Scientist: The target is a globin, with this sequence: MTEPQTTTLYEAIGGDATVRALTQRFYELMDSLPEAARCRAVHPPDLTGSEEKFYEYLTGWLGGPPIYVQKRGHPMLRRRHFIAGIGPAERDEWLFCFTRALEETVSHPKLREIILEPITRLAHHMQNKE

The starting minibinder is: SAEERLREFLKQMPPEDARLWAAVFRSLVELGGGNEAAARVALRAVKEMAYFMSDEDYPLSAEDWD

This is the structural model for those sequences.
């Protein structure tokens, strides 16, 4: 017995297919829901680039291959303006879309909680403008 | 140990954030089977999460990825 089995969050939620579905659904919701109109408005007209970057970011963040870091270096989310210029309304709408997409793509409630808790905390912490 | 390394890592941040990451760490260890191998995976995951989310508030380096 050389190594015990281990599981990353990435593997536990279903790996690449799940992260792709999560990020695709996230931007579909942002693009279509009136409840996300303020968040949508601060994004470029074409969401394809944003979706690809977020997929790369989440993949590494969840313990999968560190694609974002390999291509782009340190995320520096506030400095790279993924959420720069975001007020409370845009933050809340962002989290609404993420929560819905997560519920639709990750069926296990405990796994959703593990992912959502730090993301919610970070969004509130990183966005401290009125 | 992974838990000791986590504790040292968490000293770099405000107590509220440290509590969050300690809770995430424990959940990930449970998910992975509750052993030291799971704890090493959990530590890396927590450091990656904090690294990806940090600007300058959590002094991380490329070496922390190991």
């Amino acid at each position: 017995m050389t190594e015990p089995q281990t599981t990353t969050l990435y593997e536990a939620i279903g790996g690449d297919a799940t992260v792709r579905a999560l990020t695709q659904r996230f931007y579909e919701l942002m693009d279509s829901l009136p409840e996300a109109a303020r968040c949508r408005a601060v994004h470029p007209p074409d969401l394809t680039g944003s979706e690809e970057k977020f997929y790369e970011y989440l993949t590494g963040w969840l313990g999968g291959p560190p694609i974002y870091v390999q291509k782009r270096g340190h995320p520096m989310l506030r400095r790279r303006h993924f959420i720069a210029g975001i007020g409370p309304a845009e933050r809340d709408e962002w989290l609404f879309c993420f929560t819905r997409a997560l519920e639709e793509t990750v069926s296990h409630p405990k796994l959703r909680e593990i992912i959502l808790e730090p993301i919610t905390r970070l969004a509130h912490h990183m966005q401290n403008k009125e | 140990s992974a838990e000791e390394r986590l504790r040292e890592f968490l000293k770099q941040m405000p107590p509220e954030d440290a509590r969050l990451w300690a809770a995430v760490f424990r959940s990930l260890v449970e998910l992975g089977g509750g052993n030291e191998a799971a704890a090493r995976v959990a530590l890396r995951a927590v450091k990656e999460m904090a690294y990806f989310m940090s600007d300058e508030d959590y002094p991380l380096s490329a070496e922390d990825w190991d």

Colleague: All structures and binding effects here are computed predictions, not measurements.

Scientist: The binder's Met49, in helix 3, rests against the target's Trp61 and shares a backbone hydrogen bond with it. How does binding shift, if at all, with M49L?

Colleague: Predicted binding shifts downward. No reliable pose emerges, but branched leucine may fit against the tryptophan less well than flexible methionine.

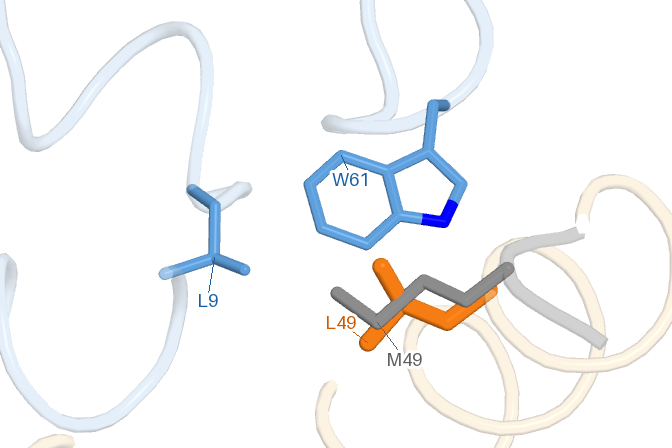
M49L is shown near the target's Leu9 and Trp61, with the old side chain gray, the new one orange and target residues blue. Throughout, dashed lines are the polar contacts of just the one model drawn; a bond that most other predictions lack is treated as absent in the text.

Scientist: In binder helix 2, Glu16 forms a salt bridge with the target's Arg121, while Leu20 lies against the target's Glu117, Pro118 and Arg121. How does E16W+L20E change affinity?

Colleague: It is predicted to lower it greatly. The candidate's placement is uncertain. Losing the salt bridge and swapping a hydrophobic contact for an acid near Glu117 could both contribute.

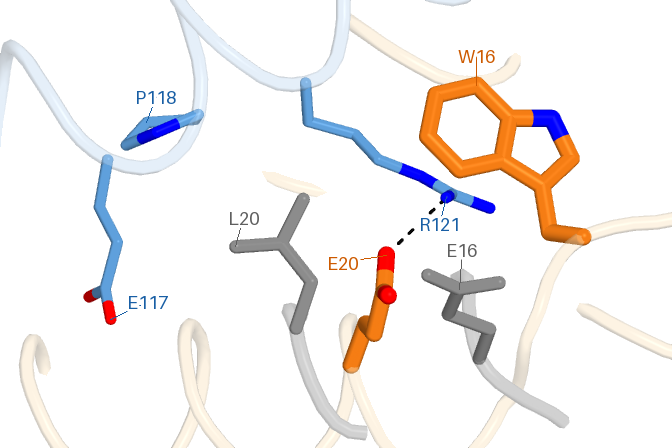
E16W+L20E is shown with the target's Glu117, Pro118 and Arg121.

Scientist: The binder's Leu31, in helix 2, touches the target's Leu111, and binder loop residue Glu56 pairs with the target's Arg79. If built, would L31A+E56H beat the incumbent?

Colleague: Probably not; it is expected to fall short. There is no dependable pose, and a shrunken hydrophobic contact or a lost charge pair might be responsible.

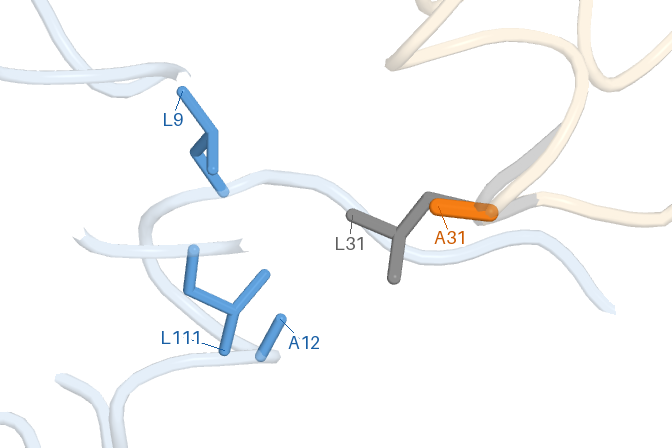
L31A is overlaid on the earlier pose, near the target's Leu9, Ala12 and Leu111.

Scientist: Asp55, in the binder's loop, forms a salt bridge with the target's Arg78 and hydrogen-bonds to its backbone. Does D55G shift binding?

Colleague: It shifts downward in the prediction, with the pose unresolved. Glycine has no side chain to make those interactions and may also loosen the loop.

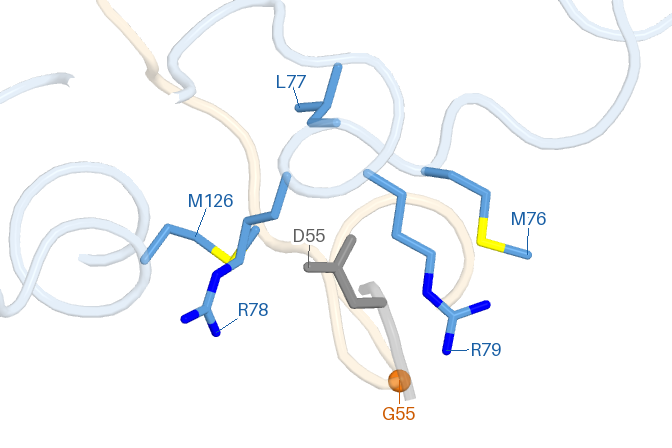
D55G is overlaid on the earlier pose, near the target's Met76, Leu77, Arg78 and Arg79.

Scientist: What does E16Q do to affinity, given the salt bridge from the binder's Glu16 to the target's Arg121?

Colleague: It leaves predicted affinity about unchanged. Glutamine only grazes Arg121. The binder shifts, losing its Glu56 salt bridge but gaining contacts with the target's His74 and Met76, which may compensate.

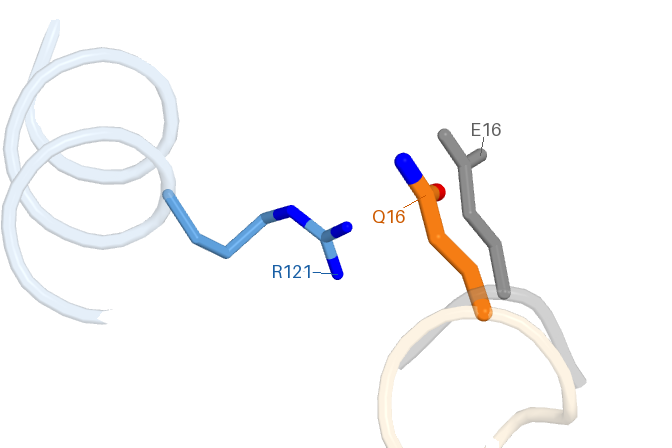
E16Q is shown with the target's Arg121.

Scientist: Met53, in binder helix 3, nestles among the target's Trp61, Pro118 and Leu122. Would M53D outdo the incumbent?

Colleague: Probably not; modelled binding falls far short. No trustworthy pose results, but burying a charge among those hydrophobic residues is likely to be costly.

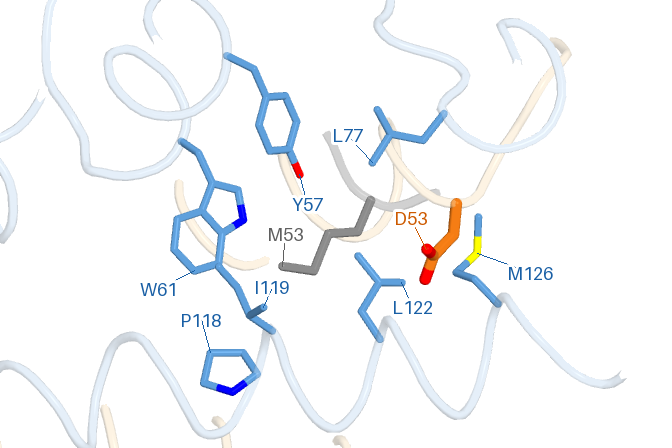
M53D is overlaid on the earlier pose, near the target's Trp61, Pro118 and Leu122.

Scientist: Ser27, in binder helix 2, sits against the target's Ile114. How does binding shift with S27N?

Colleague: Computed binding hardly shifts. Asparagine keeps that contact and also reaches the target's Lys110, so a modest polar side chain seems tolerated.

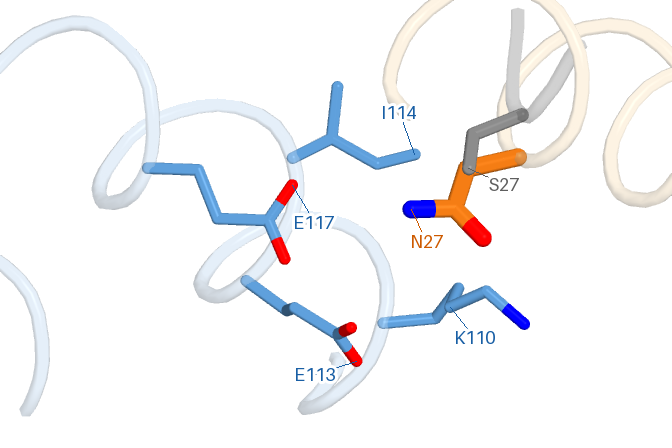
S27N is shown with the target's Lys110 and Ile114.

Scientist: S27W+V41L alters that same serine along with binder helix 3's Val41, which touches the target's Thr6. How does affinity change?

Colleague: It is expected to drop. The pose is uncertain; either larger side chain might crowd the interface, and their effects can't be separated.

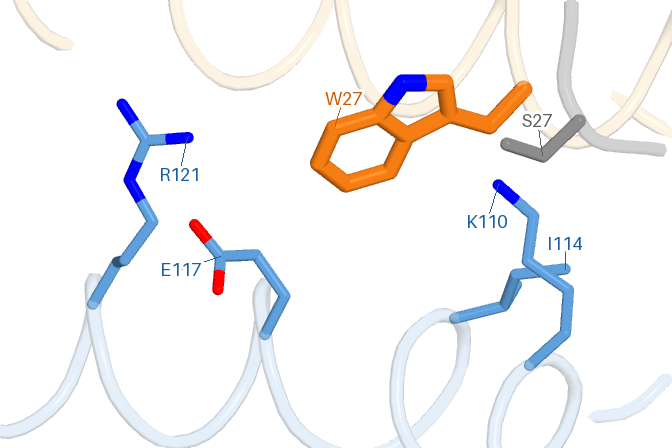
S27W is shown with the target's Lys110, Ile114, Glu117 and Arg121.

Scientist: Would M53W beat the incumbent, replacing the binder methionine beside the target's Trp61, Pro118 and Leu122?

Colleague: Probably not; it is predicted to bind less well, with no settled placement. Tryptophan is hydrophobic but bulky and rigid. Together with the aspartate result, that suggests this site needs both nonpolar character and the proper shape.

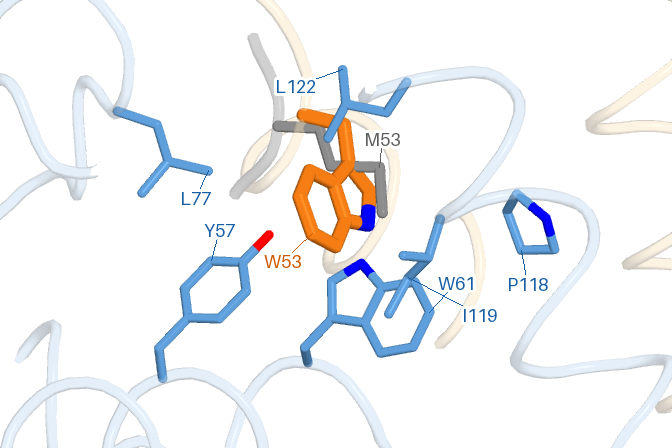
M53W is overlaid on the earlier pose, near the target's Trp61, Pro118 and Leu122.

Scientist: Asn35, in a binder loop, just brushes the target's Pro4. Does N35F shift binding?

Colleague: Modelled binding shifts downward. There is no reliable pose, and so faint an original contact doesn't explain the loss.

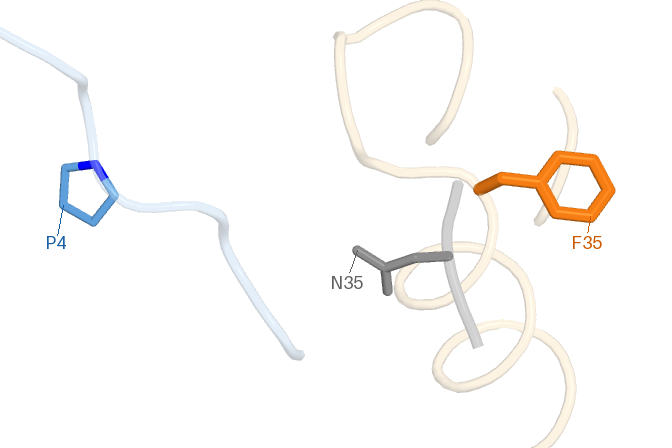
N35F is shown with the target's Pro4.

Scientist: Phe52, in binder helix 3, is surrounded by the target's Tyr57, Gly60, Trp61, Val69 and Pro75. How does F52Y change affinity?

Colleague: It raises predicted affinity greatly, and this candidate replaces the starting design as the incumbent. Tyrosine keeps all that packing and adds a backbone hydrogen bond with Tyr57. The ring probably fills the same pocket while its hydroxyl supplies a polar anchor.

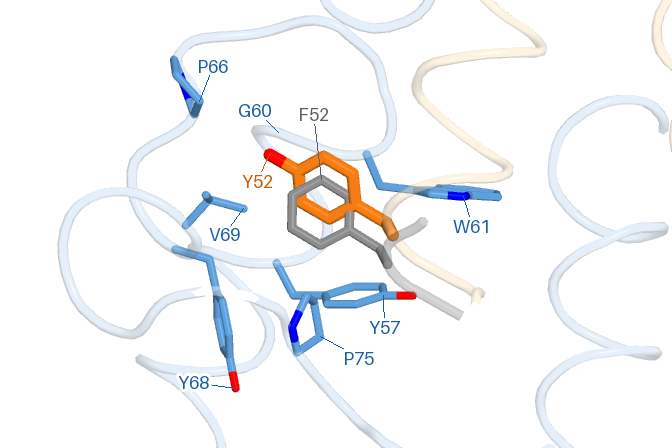
F52Y is shown with the target's Tyr57, Gly60, Trp61, Val69 and Pro75.

Scientist: The binder's Glu56 still forms its salt bridge with the target's Arg79. Would E56W surpass the new incumbent?

Colleague: Probably not; they're predicted to be even. Tryptophan gives up the bridge and only skims the target's Met76, suggesting that this charge pair contributes little.

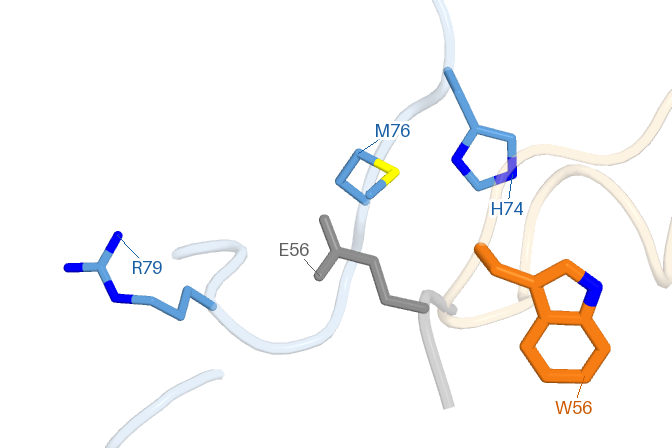
E56W is shown with the target's His74, Met76 and Arg79.

Scientist: Tyr51, in binder helix 3, leans on the target's His74 and shares a backbone hydrogen bond with it. How does binding shift with Y51N?

Colleague: Downward, by the prediction. Asparagine keeps the hydrogen bond but loses the packing. The binder moves, its Asp55 meeting the target's Arg79 and its Tyr52 losing the bond to the target's Tyr57. The ring at 51 may help hold its neighbor in place.

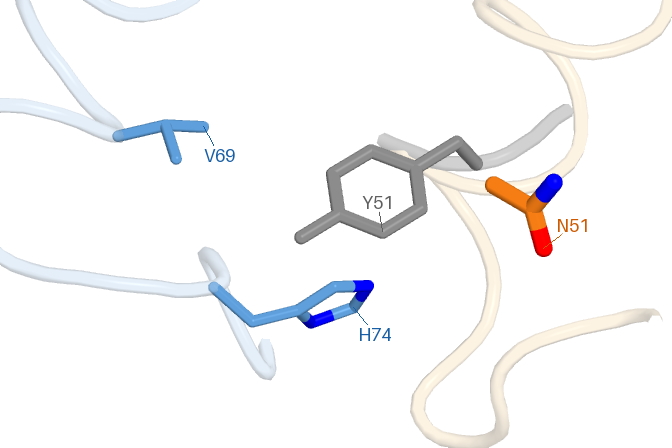
Y51N is shown with the target's Val69 and His74.

Scientist: In the binder's loop, Ser54 hydrogen-bonds to the target's His74, and Glu56 pairs with the target's Arg79. What does S54P+E56F do to affinity?

Colleague: It is expected to lower it. Proline lies against the target's Leu122, His125 and Met126, while phenylalanine scarcely reaches His74. The binder's Met53 leaves the target's Trp61, Pro118 and Ile119 for Arg121. That disrupted hydrophobic packing may explain the decline, though neither change can be singled out.

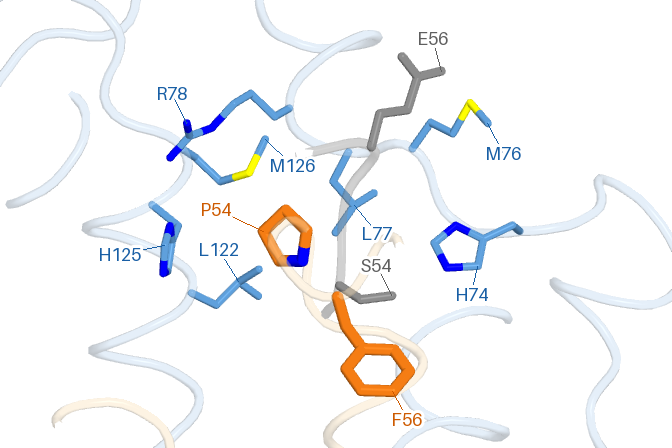
S54P+E56F is shown with the target's His74, Leu122, His125 and Met126.

Scientist: Glu48, in binder helix 3, makes only glancing contact with the target's Gly63. Would E48R beat the incumbent?

Colleague: Most likely, yes; predicted binding improves, and the change is carried forward. Arginine hydrogen-bonds to the backbone of the target's Gly60 and Gly64 and lies along Gly60, Trp61 and Gly63. It can donate hydrogen bonds to backbone carbonyls, which glutamate cannot, and that probably helps. Elsewhere, the binder's Trp65 gains contact with the target's Pro66 and Val69, and binder Glu56 replaces Ser54 in bonding to the target's His74.

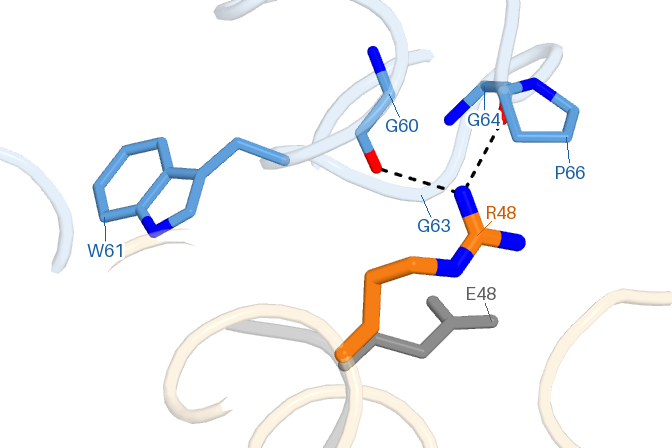
E48R is shown with the target's Gly60, Trp61, Gly63 and Gly64.

Scientist: The binder's loop residue Asp57 grazes the target's His74. Does D57E shift binding?

Colleague: Not appreciably, in the prediction. The longer glutamate rests on His74, but the binder's Asp55 and Glu56 lose hydrogen bonds to the target's Leu77 and His74, perhaps cancelling any gain.

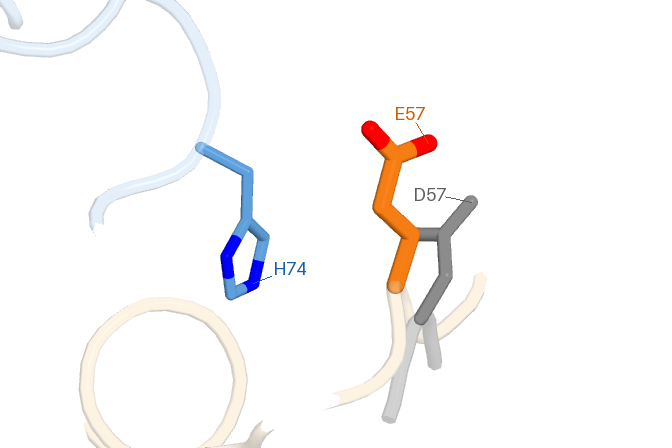
D57E is shown with the target's His74.

Scientist: In the incumbent, binder Glu16 shares a backbone hydrogen bond with the target's Arg121. How does E16D change affinity?

Colleague: Computed affinity stays about the same. The shorter aspartate hardly reaches Arg121. As with glutamine, weakening this contact seems to cost little.

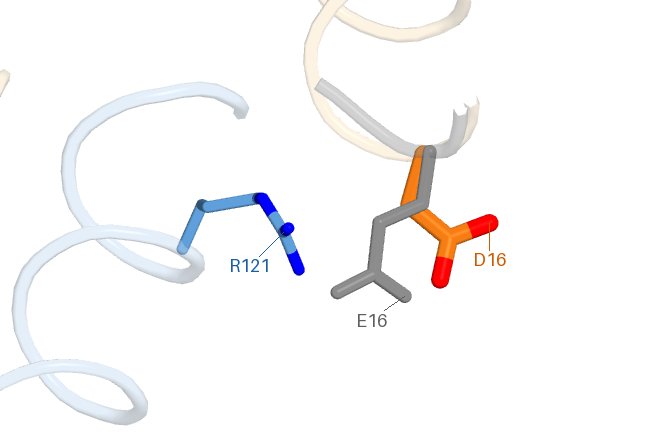
E16D is shown with the target's Arg121.

Scientist: The binder's loop residues Gln12 and Asp66 make no consistent contact with the target. Would Q12H+D66Q outdo the incumbent?

Colleague: Most likely, yes; it is predicted to bind better and becomes the incumbent. Neither new residue holds a steady contact either. The binder's Ser54 regains its hydrogen bond to the target's His74, while binder Asp55 loses one to the target's Leu77. The contacts don't explain the improvement.

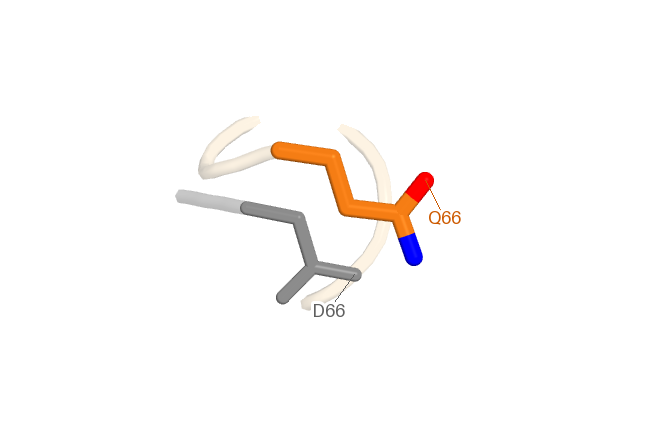
D66Q is shown, with no target residue near enough to draw.

Scientist: The binder's Tyr52 sits among the target's Tyr57, Gly60, Trp61, Val69 and Pro75, and binder Glu56 shares a backbone hydrogen bond with the target's His74. How does binding shift with Y52L+E56N?

Colleague: Predicted binding shifts downward. Both positions keep their backbone hydrogen bonds, but leucine misses Gly60 and Val69. The binder's Arg48 also loses its packing against Gly60 and Trp61, and its Ser54 lets go of His74, although its Asp55 gains contact with the target's Met76. An underfilled pocket is a plausible cause, but the asparagine could contribute.

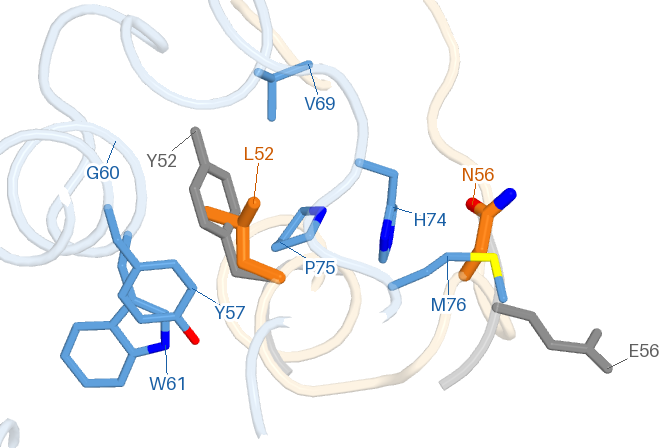
Y52L+E56N is shown with the target's Tyr57, Gly60, Trp61, Val69 and His74.

Scientist: Which candidate is best overall?

Colleague: The one carrying Q12H+E48R+F52Y+D66Q, predicted to bind far better than the start, with a confidently modelled interface. Its sequence is: SAEERLREFLKHMPPEDARLWAAVFRSLVELGGGNEAAARVALRAVKRMAYYMSDEDYPLSAEDWQ

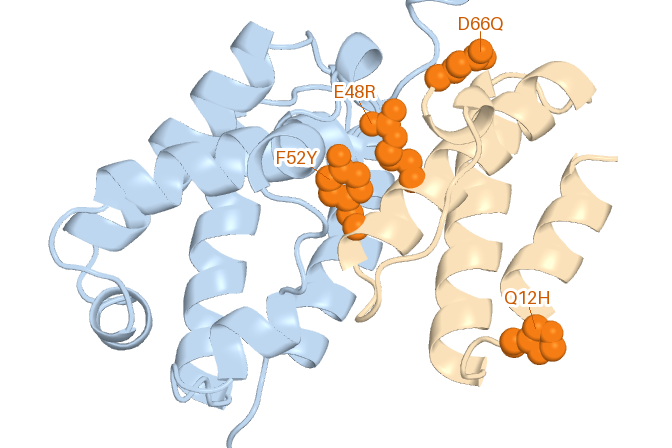
The final complex is shown with the target pale blue, the binder pale orange and the changed side chains as orange spheres.

Scientist: So what does this target want from a binder?

Colleague: The predictions favor a helix 3 built around the target's Trp61. On the binder, that means tyrosine at 52 for packing and hydrogen bonding, arginine at 48 to reach the target's backbone, flexible methionines at 49 and 53, and an aromatic ring at 51 against the target's His74.

In binder helix 2, the best model lays hydrophobic Leu20, Trp21, Val24 and Leu28 across the patch around the target's Ile114 and Pro118, with binder Asp17 pairing with the target's Arg121, though none of these is tested alone. In the binder's loop, aspartate at 55 is favored beside the target's Arg78. Binder positions 16, 27 and 57 tolerate conservative changes, and 56 even accepts tryptophan.

The predictions argue against charge or great bulk at 53, leucine at 49, glycine at 55 and phenylalanine at 35. An acid at 20, proline at 54 and leucine at 52 also look risky, though each appears only alongside another change.